Interviewer: What is the target?

Designer: An addiction module antidote protein from Parasutterella, possibly just one domain of it. The site combines a tyrosine-bearing loop with helices rich in acidic residues.

Interviewer: The target sequence is MNKIKLCKPYDPVDYLESKEDYALYLQSCFEDDPGDGSLIKSAILDIAKAKGMAEVARKSGLTREGLYKALGPAGNPKFGTVTKILSALGIELRPIVAPQIKTA

The starting 72-residue minibinder is HSIEEYIENIIYLLSQGDFTNIKILLRRIKRKMPEDKREIAFDALLRYQEIVKDEEIKERFLNLLYKDLLKD

Here is the predicted structure of the unmutated complex.
């Protein structure tokens, strides 16, 4: 097989190959979210793209268009919608005790 | 994904100021790559940061290299 050495623009979706990847990616985005959920929402969209938008929409009870609108830059999905999408991705949210507050 | 691909992507992401995705890729290298490959990436990226002129960017990048690639 001829391996093409190509400098591609980075796309996080290309690295989301397993449910472990989904969870760790989302976790990193939770860490860095500025507090308004914007980074988290963008991460959920990336994961949905990696799994398959049509499948995620079906499993979450949304149309494909509805899923794109909910997770897109202008979307403001209700928390119930977010939990349905996460369930369709095989992701559960569990509370943990936060570590000590960092000064940075 | 080869170690060279990871290094090239991290260099690109640094040019874009995308530290979240740098962190994600560093953690992925640490998790998925054998120690010899992780050392190759660390040495290459440590050498690359020497030509970064913006001191704030350099400091943030160094912190990620030590925290998310070198340390357990």
């Amino acid at each position: 097989m001829n391996k093409i050495k190509l400098c591609k623009p980075y796309d996080p979706v290309d690295y989301l190959e397993s449910k472990e990847d989904y969870a760790l990616y989302l976790q990193s985005c939770f860490e860095d979210d500025p507090g308004d959920g914007s980074l988290i929402k963008s991460a959920i969209l990336d994961i949905a793209k990696a799994k398959g938008m049509a499948e995620v929409a079906r499993k979450s009870g949304l149309t494909r268009e509805g899923l794109y609108k909910a997770l897109g830059p202008a979307g403001n999905p209700k928390f119930g919608t977010v939990t349905k999408i996460l369930s369709a991705l095989g992701i559960e949210l569990r509370p943990i005790v936060a570590p000590q507050i960092k000064t940075a | 994904h080869s170690i060279e691909e990871y290094i090239e992507n991290i260099i690109y992401l640094l040019s874009q100021g995308d530290f979240t995705n740098i962190k994600i890729l560093l953690r992925r290298i640490k998790r998925k790559m054998p120690e010899d490959k992780r050392e190759i990436a660390f040495d290459a990226l440590l050498r690359y940061q020497e030509i970064v002129k913006d001191e704030e960017i350099k400091e943030r990048f160094l912190n990620l290299l030590y925290k998310d690639l070198l340390k357990d």

How should we read the results?

Designer: All structures and binding effects here are model predictions, and experiments might disagree. Each design is compared with the parent, the best so far. Mutations are always in the binder.

Interviewer: What about phenylalanine in place of Asn9, isoleucine in place of Leu13 and arginine in place of Lys23?

Designer: Asn9 and Leu13 rest against target Tyr10, Asn9 hydrogen-bonds to target Tyr15, and Lys23 forms salt bridges with target Glu31 and Asp32. Predicted affinity falls sharply. No reliable pose emerges; phenylalanine's inability to keep that hydrogen bond may contribute.

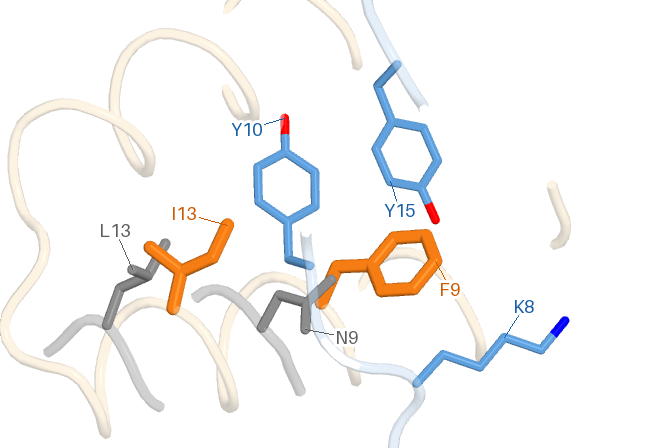
Phe9 and Ile13 near target Tyr10 and Tyr15, with old side chains gray, new ones orange and target residues blue. These views use one predicted model apiece and draw its polar contacts as dashes; the text follows the consensus of the predictions, so the two can differ.

Interviewer: And tyrosine in place of Leu25, glutamate in place of Arg27 and isoleucine in place of Arg28?

Designer: Leu25 touches target Tyr10 and Tyr15. Arg27 pairs with target Glu31, and Arg28 with target Glu17 and Asp21. Predicted binding is much weaker, with no dependable pose. Glu27 plausibly repels its predecessor's acidic partner.

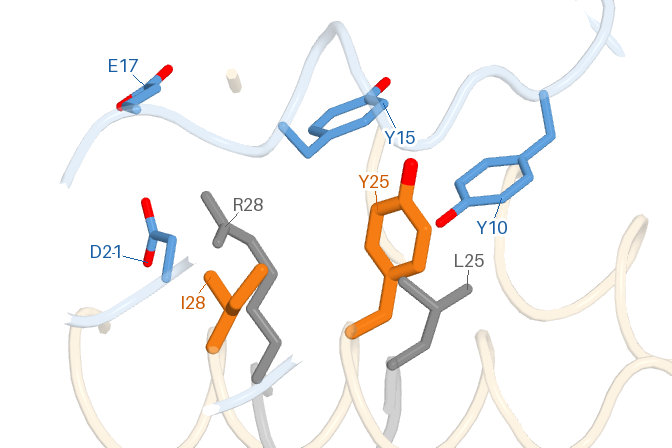
Tyr25 and Ile28 near target Tyr10, Tyr15 and Asp21.

Interviewer: Suppose isoleucine in place of Arg28 comes with proline in place of His1 and glycine in place of Asn21?

Designer: Besides Arg28's salt bridges, hydrogen bonds run from His1 to target Glu17 and from Asn21 to target Tyr10. Predicted binding is essentially unchanged, so the parent stays. Those links disappear, but binder Lys32 now pairs with target Glu17, perhaps compensating.

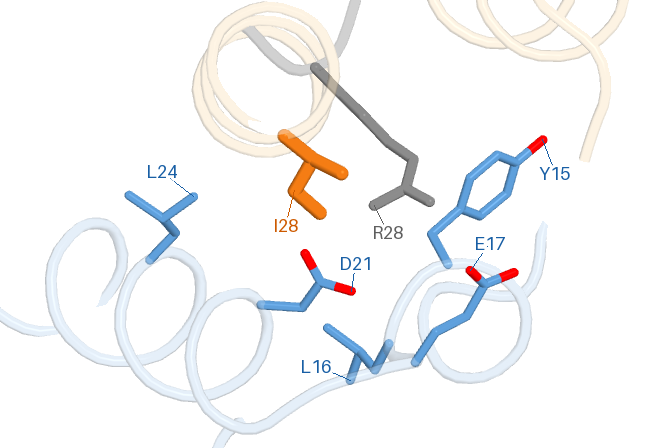
Ile28 near target Tyr15, Asp21 and Leu24.

Interviewer: What of aspartate in place of Glu5, and glutamine in place of both Lys23 and Leu25?

Designer: Glu5 hydrogen-bonds to target Tyr15, Lys23 holds two acids, and Leu25 meets both tyrosines. Predicted affinity falls steeply. The pose is uncertain, possibly because glutamine supplies neither positive charge nor leucine's hydrophobic surface.

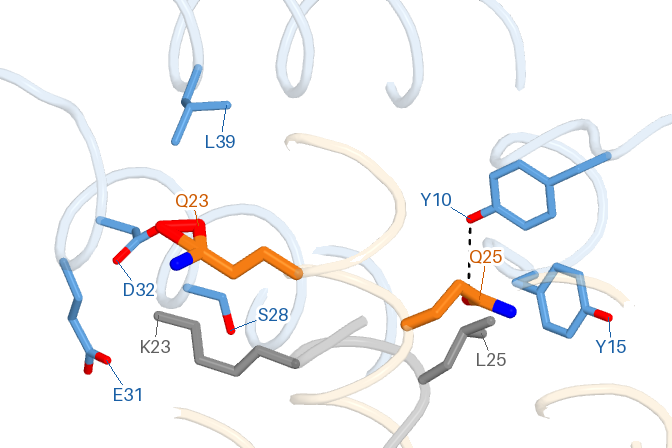
Gln23 and Gln25 near target Tyr10, Tyr15, Glu31 and Asp32.

Interviewer: How about lysine in place of Glu5, serine in place of Asn9 and glutamate in place of Arg27?

Designer: The first two hydrogen-bond to target Tyr15, while Arg27 bonds to target Ser28 and Glu31. Predicted binding is greatly reduced, without a convincing pose. Charge reversal at 27 is again a suspect.

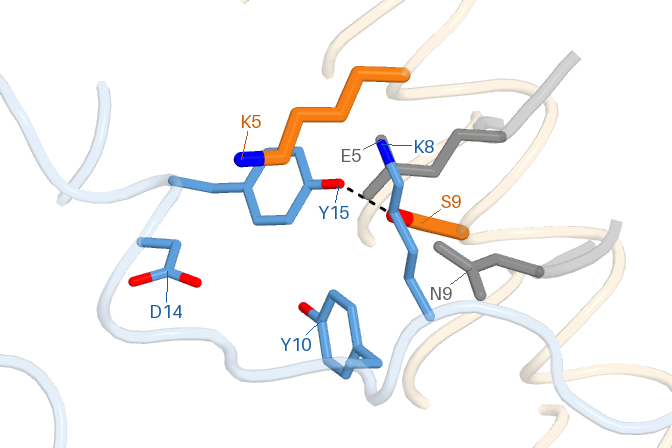
Lys5 and Ser9 near target Tyr10 and Tyr15.

Interviewer: Take arginine in place of Glu5, methionine in place of Leu13 and glutamate in place of Ile24.

Designer: Glu5 and Leu13 contact the tyrosine pair, and Ile24 lies against target Tyr25 and Ser28. Predicted binding is far weaker. No clear pose forms; burying a charge at 24 could be costly.

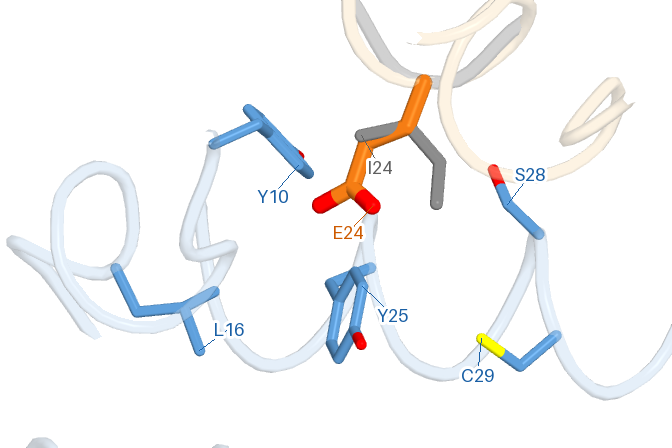
Glu24 overlaid on the parent's pose, near target Tyr25 and Ser28.

Interviewer: And glutamine in place of Asn9, tryptophan in place of Tyr12 and threonine in place of Ile24?

Designer: Asn9 touches both tyrosines, Tyr12 only grazes target Tyr10, and Ile24 meets target Tyr25 and Ser28. Predicted affinity rises, making this the parent. Gln9 hydrogen-bonds to target Lys8's backbone, Trp12 covers target Pro9 and Tyr10, and Thr24 hydrogen-bonds to target Ser28. Longer reach, a broader ring and a new hydroxyl may each help.

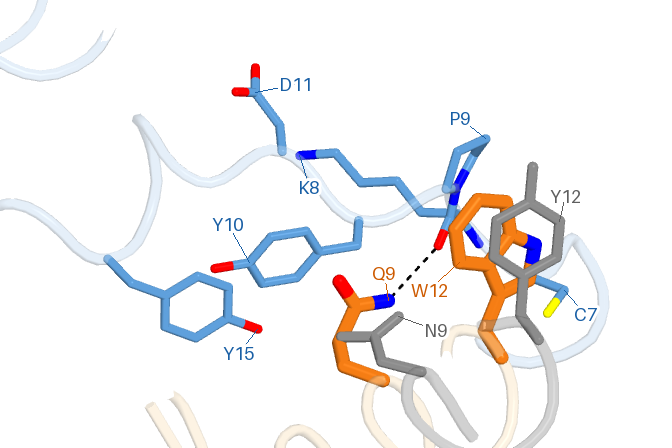
Gln9 and Trp12 near target Lys8, Pro9 and Tyr10.

Interviewer: What happens with phenylalanine in place of Leu13, histidine in place of Asn21 and proline in place of Leu25?

Designer: All three originals contact target Tyr10. Predicted binding is severely reduced, with no trustworthy pose. Proline may disrupt the binder's second helix, and two new rings could crowd the tyrosine.

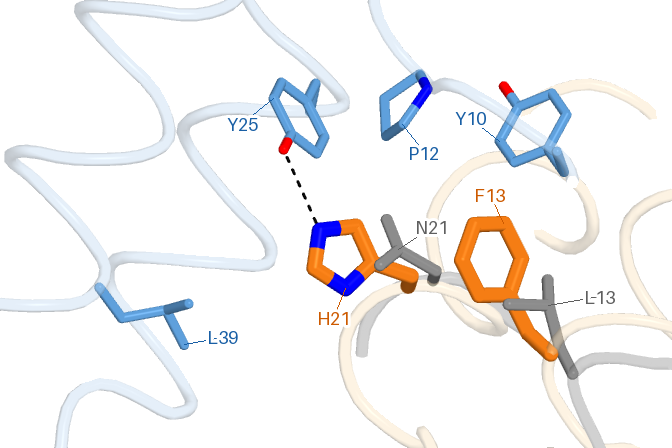
Phe13 and His21 near target Tyr10 and Pro12.

Interviewer: What about just leucine in place of Arg28?

Designer: Arg28 holds target Tyr15, Glu17 and Asp21. Predicted binding is stronger, and this becomes the parent. Leu28 sits against target Asp21 and Leu24, while binder Gln9 gains contact with target Tyr15. A good nonpolar fit apparently outweighs the lost salt bridges.

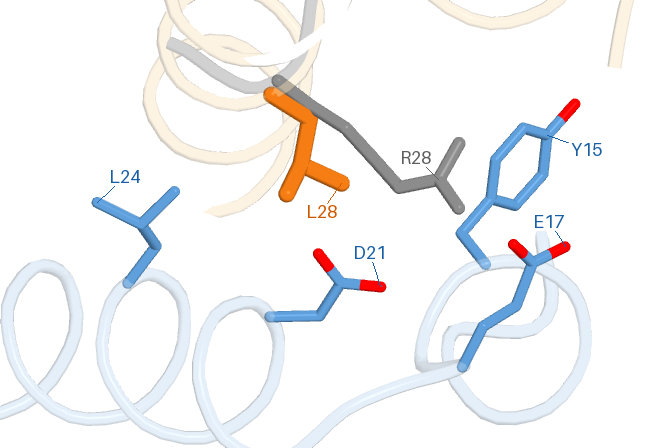
Leu28 near target Tyr15, Asp21 and Leu24.

Interviewer: And phenylalanine in place of both Tyr6 and Lys23, with glutamine in place of Asn21?

Designer: Tyr6 touches target Tyr15, Asn21 touches target Tyr10, and Lys23 bridges target Glu31 and Asp32. Predicted affinity falls a long way. The pose is unresolved, perhaps because phenylalanine cannot pair with those acids.

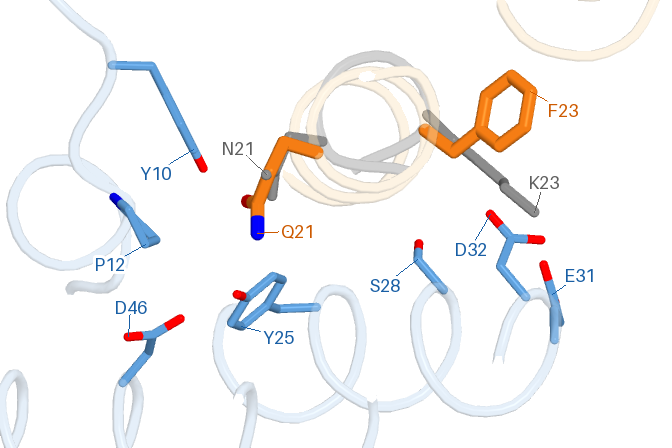
Gln21 and Phe23 overlaid on the parent's pose, near target Tyr10, Glu31 and Asp32.

Interviewer: Consider serine in place of Glu8, valine in place of Thr24 and aspartate in place of Leu25.

Designer: Glu8 touches target Cys7, Thr24 bonds to target Ser28, and Leu25 meets both tyrosines. Predicted binding is much weaker. The binder shifts: Val24 lacks the hydrogen bond, and Asp25 bonds to target Tyr10 but leaves Tyr15. Charge probably suits that aromatic patch poorly.

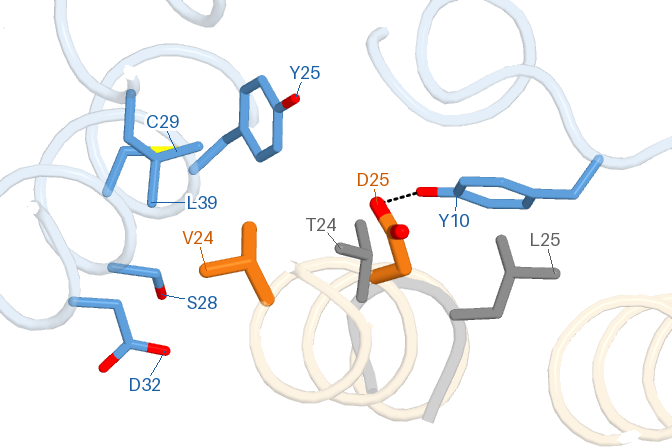
Val24 and Asp25 near target Tyr10, Tyr25 and Ser28, with the parent overlaid on the new pose.

Interviewer: How about histidine in place of Gln9, glycine in place of Asn21 and serine in place of Arg31?

Designer: Gln9 contacts target Lys8 and both tyrosines, Asn21 touches target Tyr10, and Arg31 pairs with target Asp21. Predicted binding is improved, giving a new parent. His9 keeps glutamine's contacts, adds target Pro9 and hydrogen-bonds to target Tyr15. Gly21 and Ser31 make little contact, so histidine's polar ring is the likeliest contributor, though it isn't tested alone.

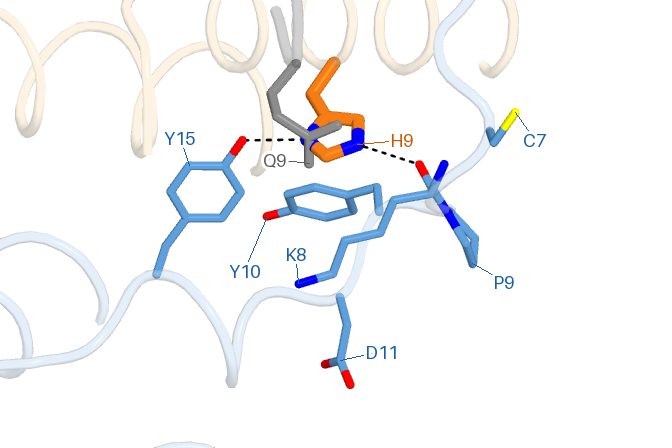
His9 near target Lys8, Pro9, Tyr10 and Tyr15.

Interviewer: And valine in place of Leu28?

Designer: Leu28 now nestles against target Tyr15, Asp21 and Leu24. Predicted affinity falls sharply. Valine only brushes the latter two and seems too short to fill the space.

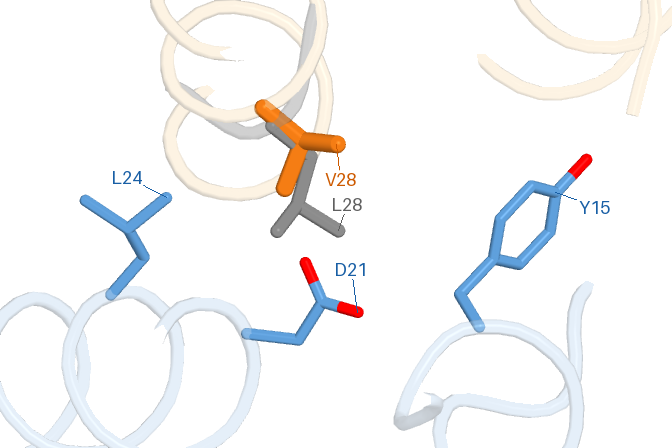
Val28 near target Tyr15, Asp21 and Leu24.

Interviewer: What of threonine in place of His9, phenylalanine in place of Trp12 and serine in place of Thr20?

Designer: His9 grips the loop, Trp12 covers target Tyr10, and Thr20 meets target Ser28, Cys29 and Asp32. Predicted binding is greatly reduced. Thr9 loses target Lys8 and Pro9, Phe12 scarcely reaches target Tyr10, and Ser20 keeps only target Asp32. Smaller side chains presumably leave gaps.

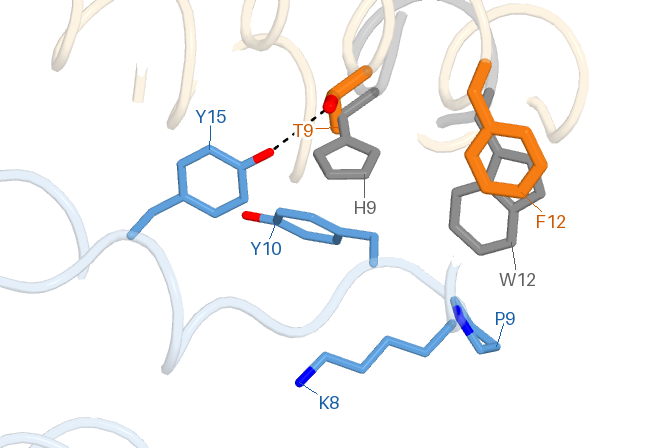
Thr9 and Phe12 near target Lys8, Pro9 and Tyr10.

Interviewer: Suppose we put aspartate in place of Glu8?

Designer: Glu8 leans on target Lys5. Predicted binding holds about level, and the parent stays. Asp8 makes no lasting contact, suggesting this one matters little.

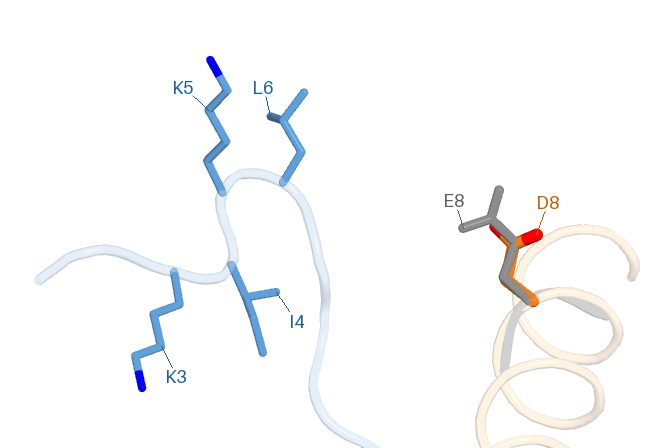
Asp8 near target Lys5 and Leu6.

Interviewer: And phenylalanine in place of Glu8, serine in place of Phe19 and methionine in place of Leu28?

Designer: Glu8 meets target Lys5, Phe19 skims target Asp32, and Leu28 spans target Tyr15, Asp21 and Leu24. Predicted binding is weaker. Phe8 and Ser19 hardly engage, and Met28 loses target Leu24, which may explain part of the decline.

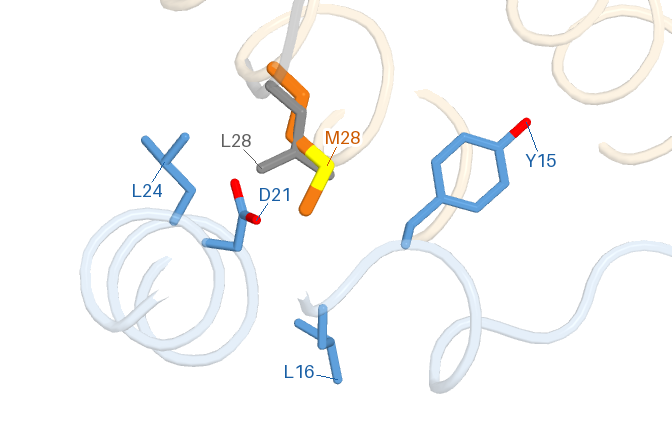
Met28 near target Tyr15, Asp21 and Leu24.

Interviewer: What if methionine in place of Leu28 comes with isoleucine in place of both Glu5 and Arg27?

Designer: Leu28 has those same partners, Glu5 is marginal, and Arg27 contacts target Leu24, Ser28 and Glu31. Predicted affinity falls heavily. Met28 again misses target Leu24, while Ile27 keeps only that residue. Losing arginine's hydrogen bond and salt bridge probably adds to the cost.

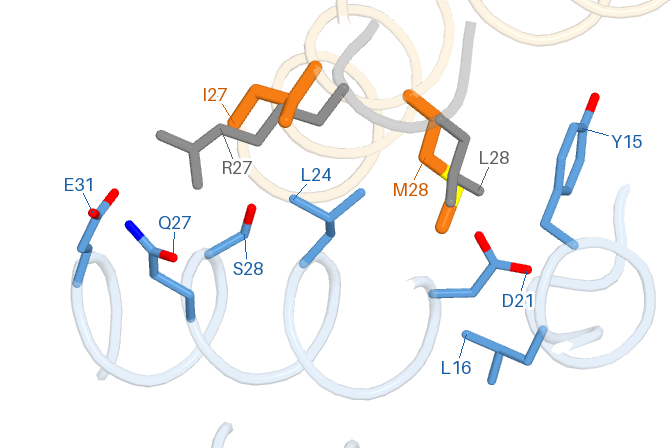
Ile27 and Met28 near target Leu24, Ser28 and Glu31.

Interviewer: Which design comes out best overall?

Designer: The one carrying His9, Trp12, Gly21, Thr24, Leu28 and Ser31. Its predicted binding is far stronger than the start's, with a confidently modelled interface. Its sequence is HSIEEYIEHIIWLLSQGDFTGIKTLLRLIKSKMPEDKREIAFDALLRYQEIVKDEEIKERFLNLLYKDLLKD

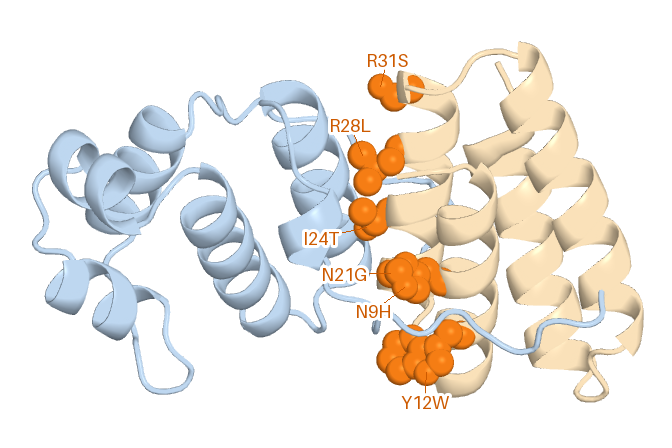
The final complex, target pale blue and binder pale orange, with side chains that differ from the start as orange spheres.

Interviewer: What does this target want from a binder?

Designer: The predictions favor surrounding target Tyr10 and Tyr15 with aromatic and hydrophobic side chains: binder Tyr6, Trp12, Leu13 and Leu25, plus His9, which also hydrogen-bonds. Threonines at binder positions 20 and 24 offer hydroxyls to target Asp32 and Ser28, while binder Lys23, Arg27 and Lys32 meet the acids. Leucine suits binder position 28, where single mutations give the clearest evidence.

They disfavor shortening that leucine, putting polar residues at binder position 25, placing acids at 24 or 27, and removing the positive charge at 23 or 27. Apart from the first, these warnings rest on combined mutations, so individual blame remains uncertain.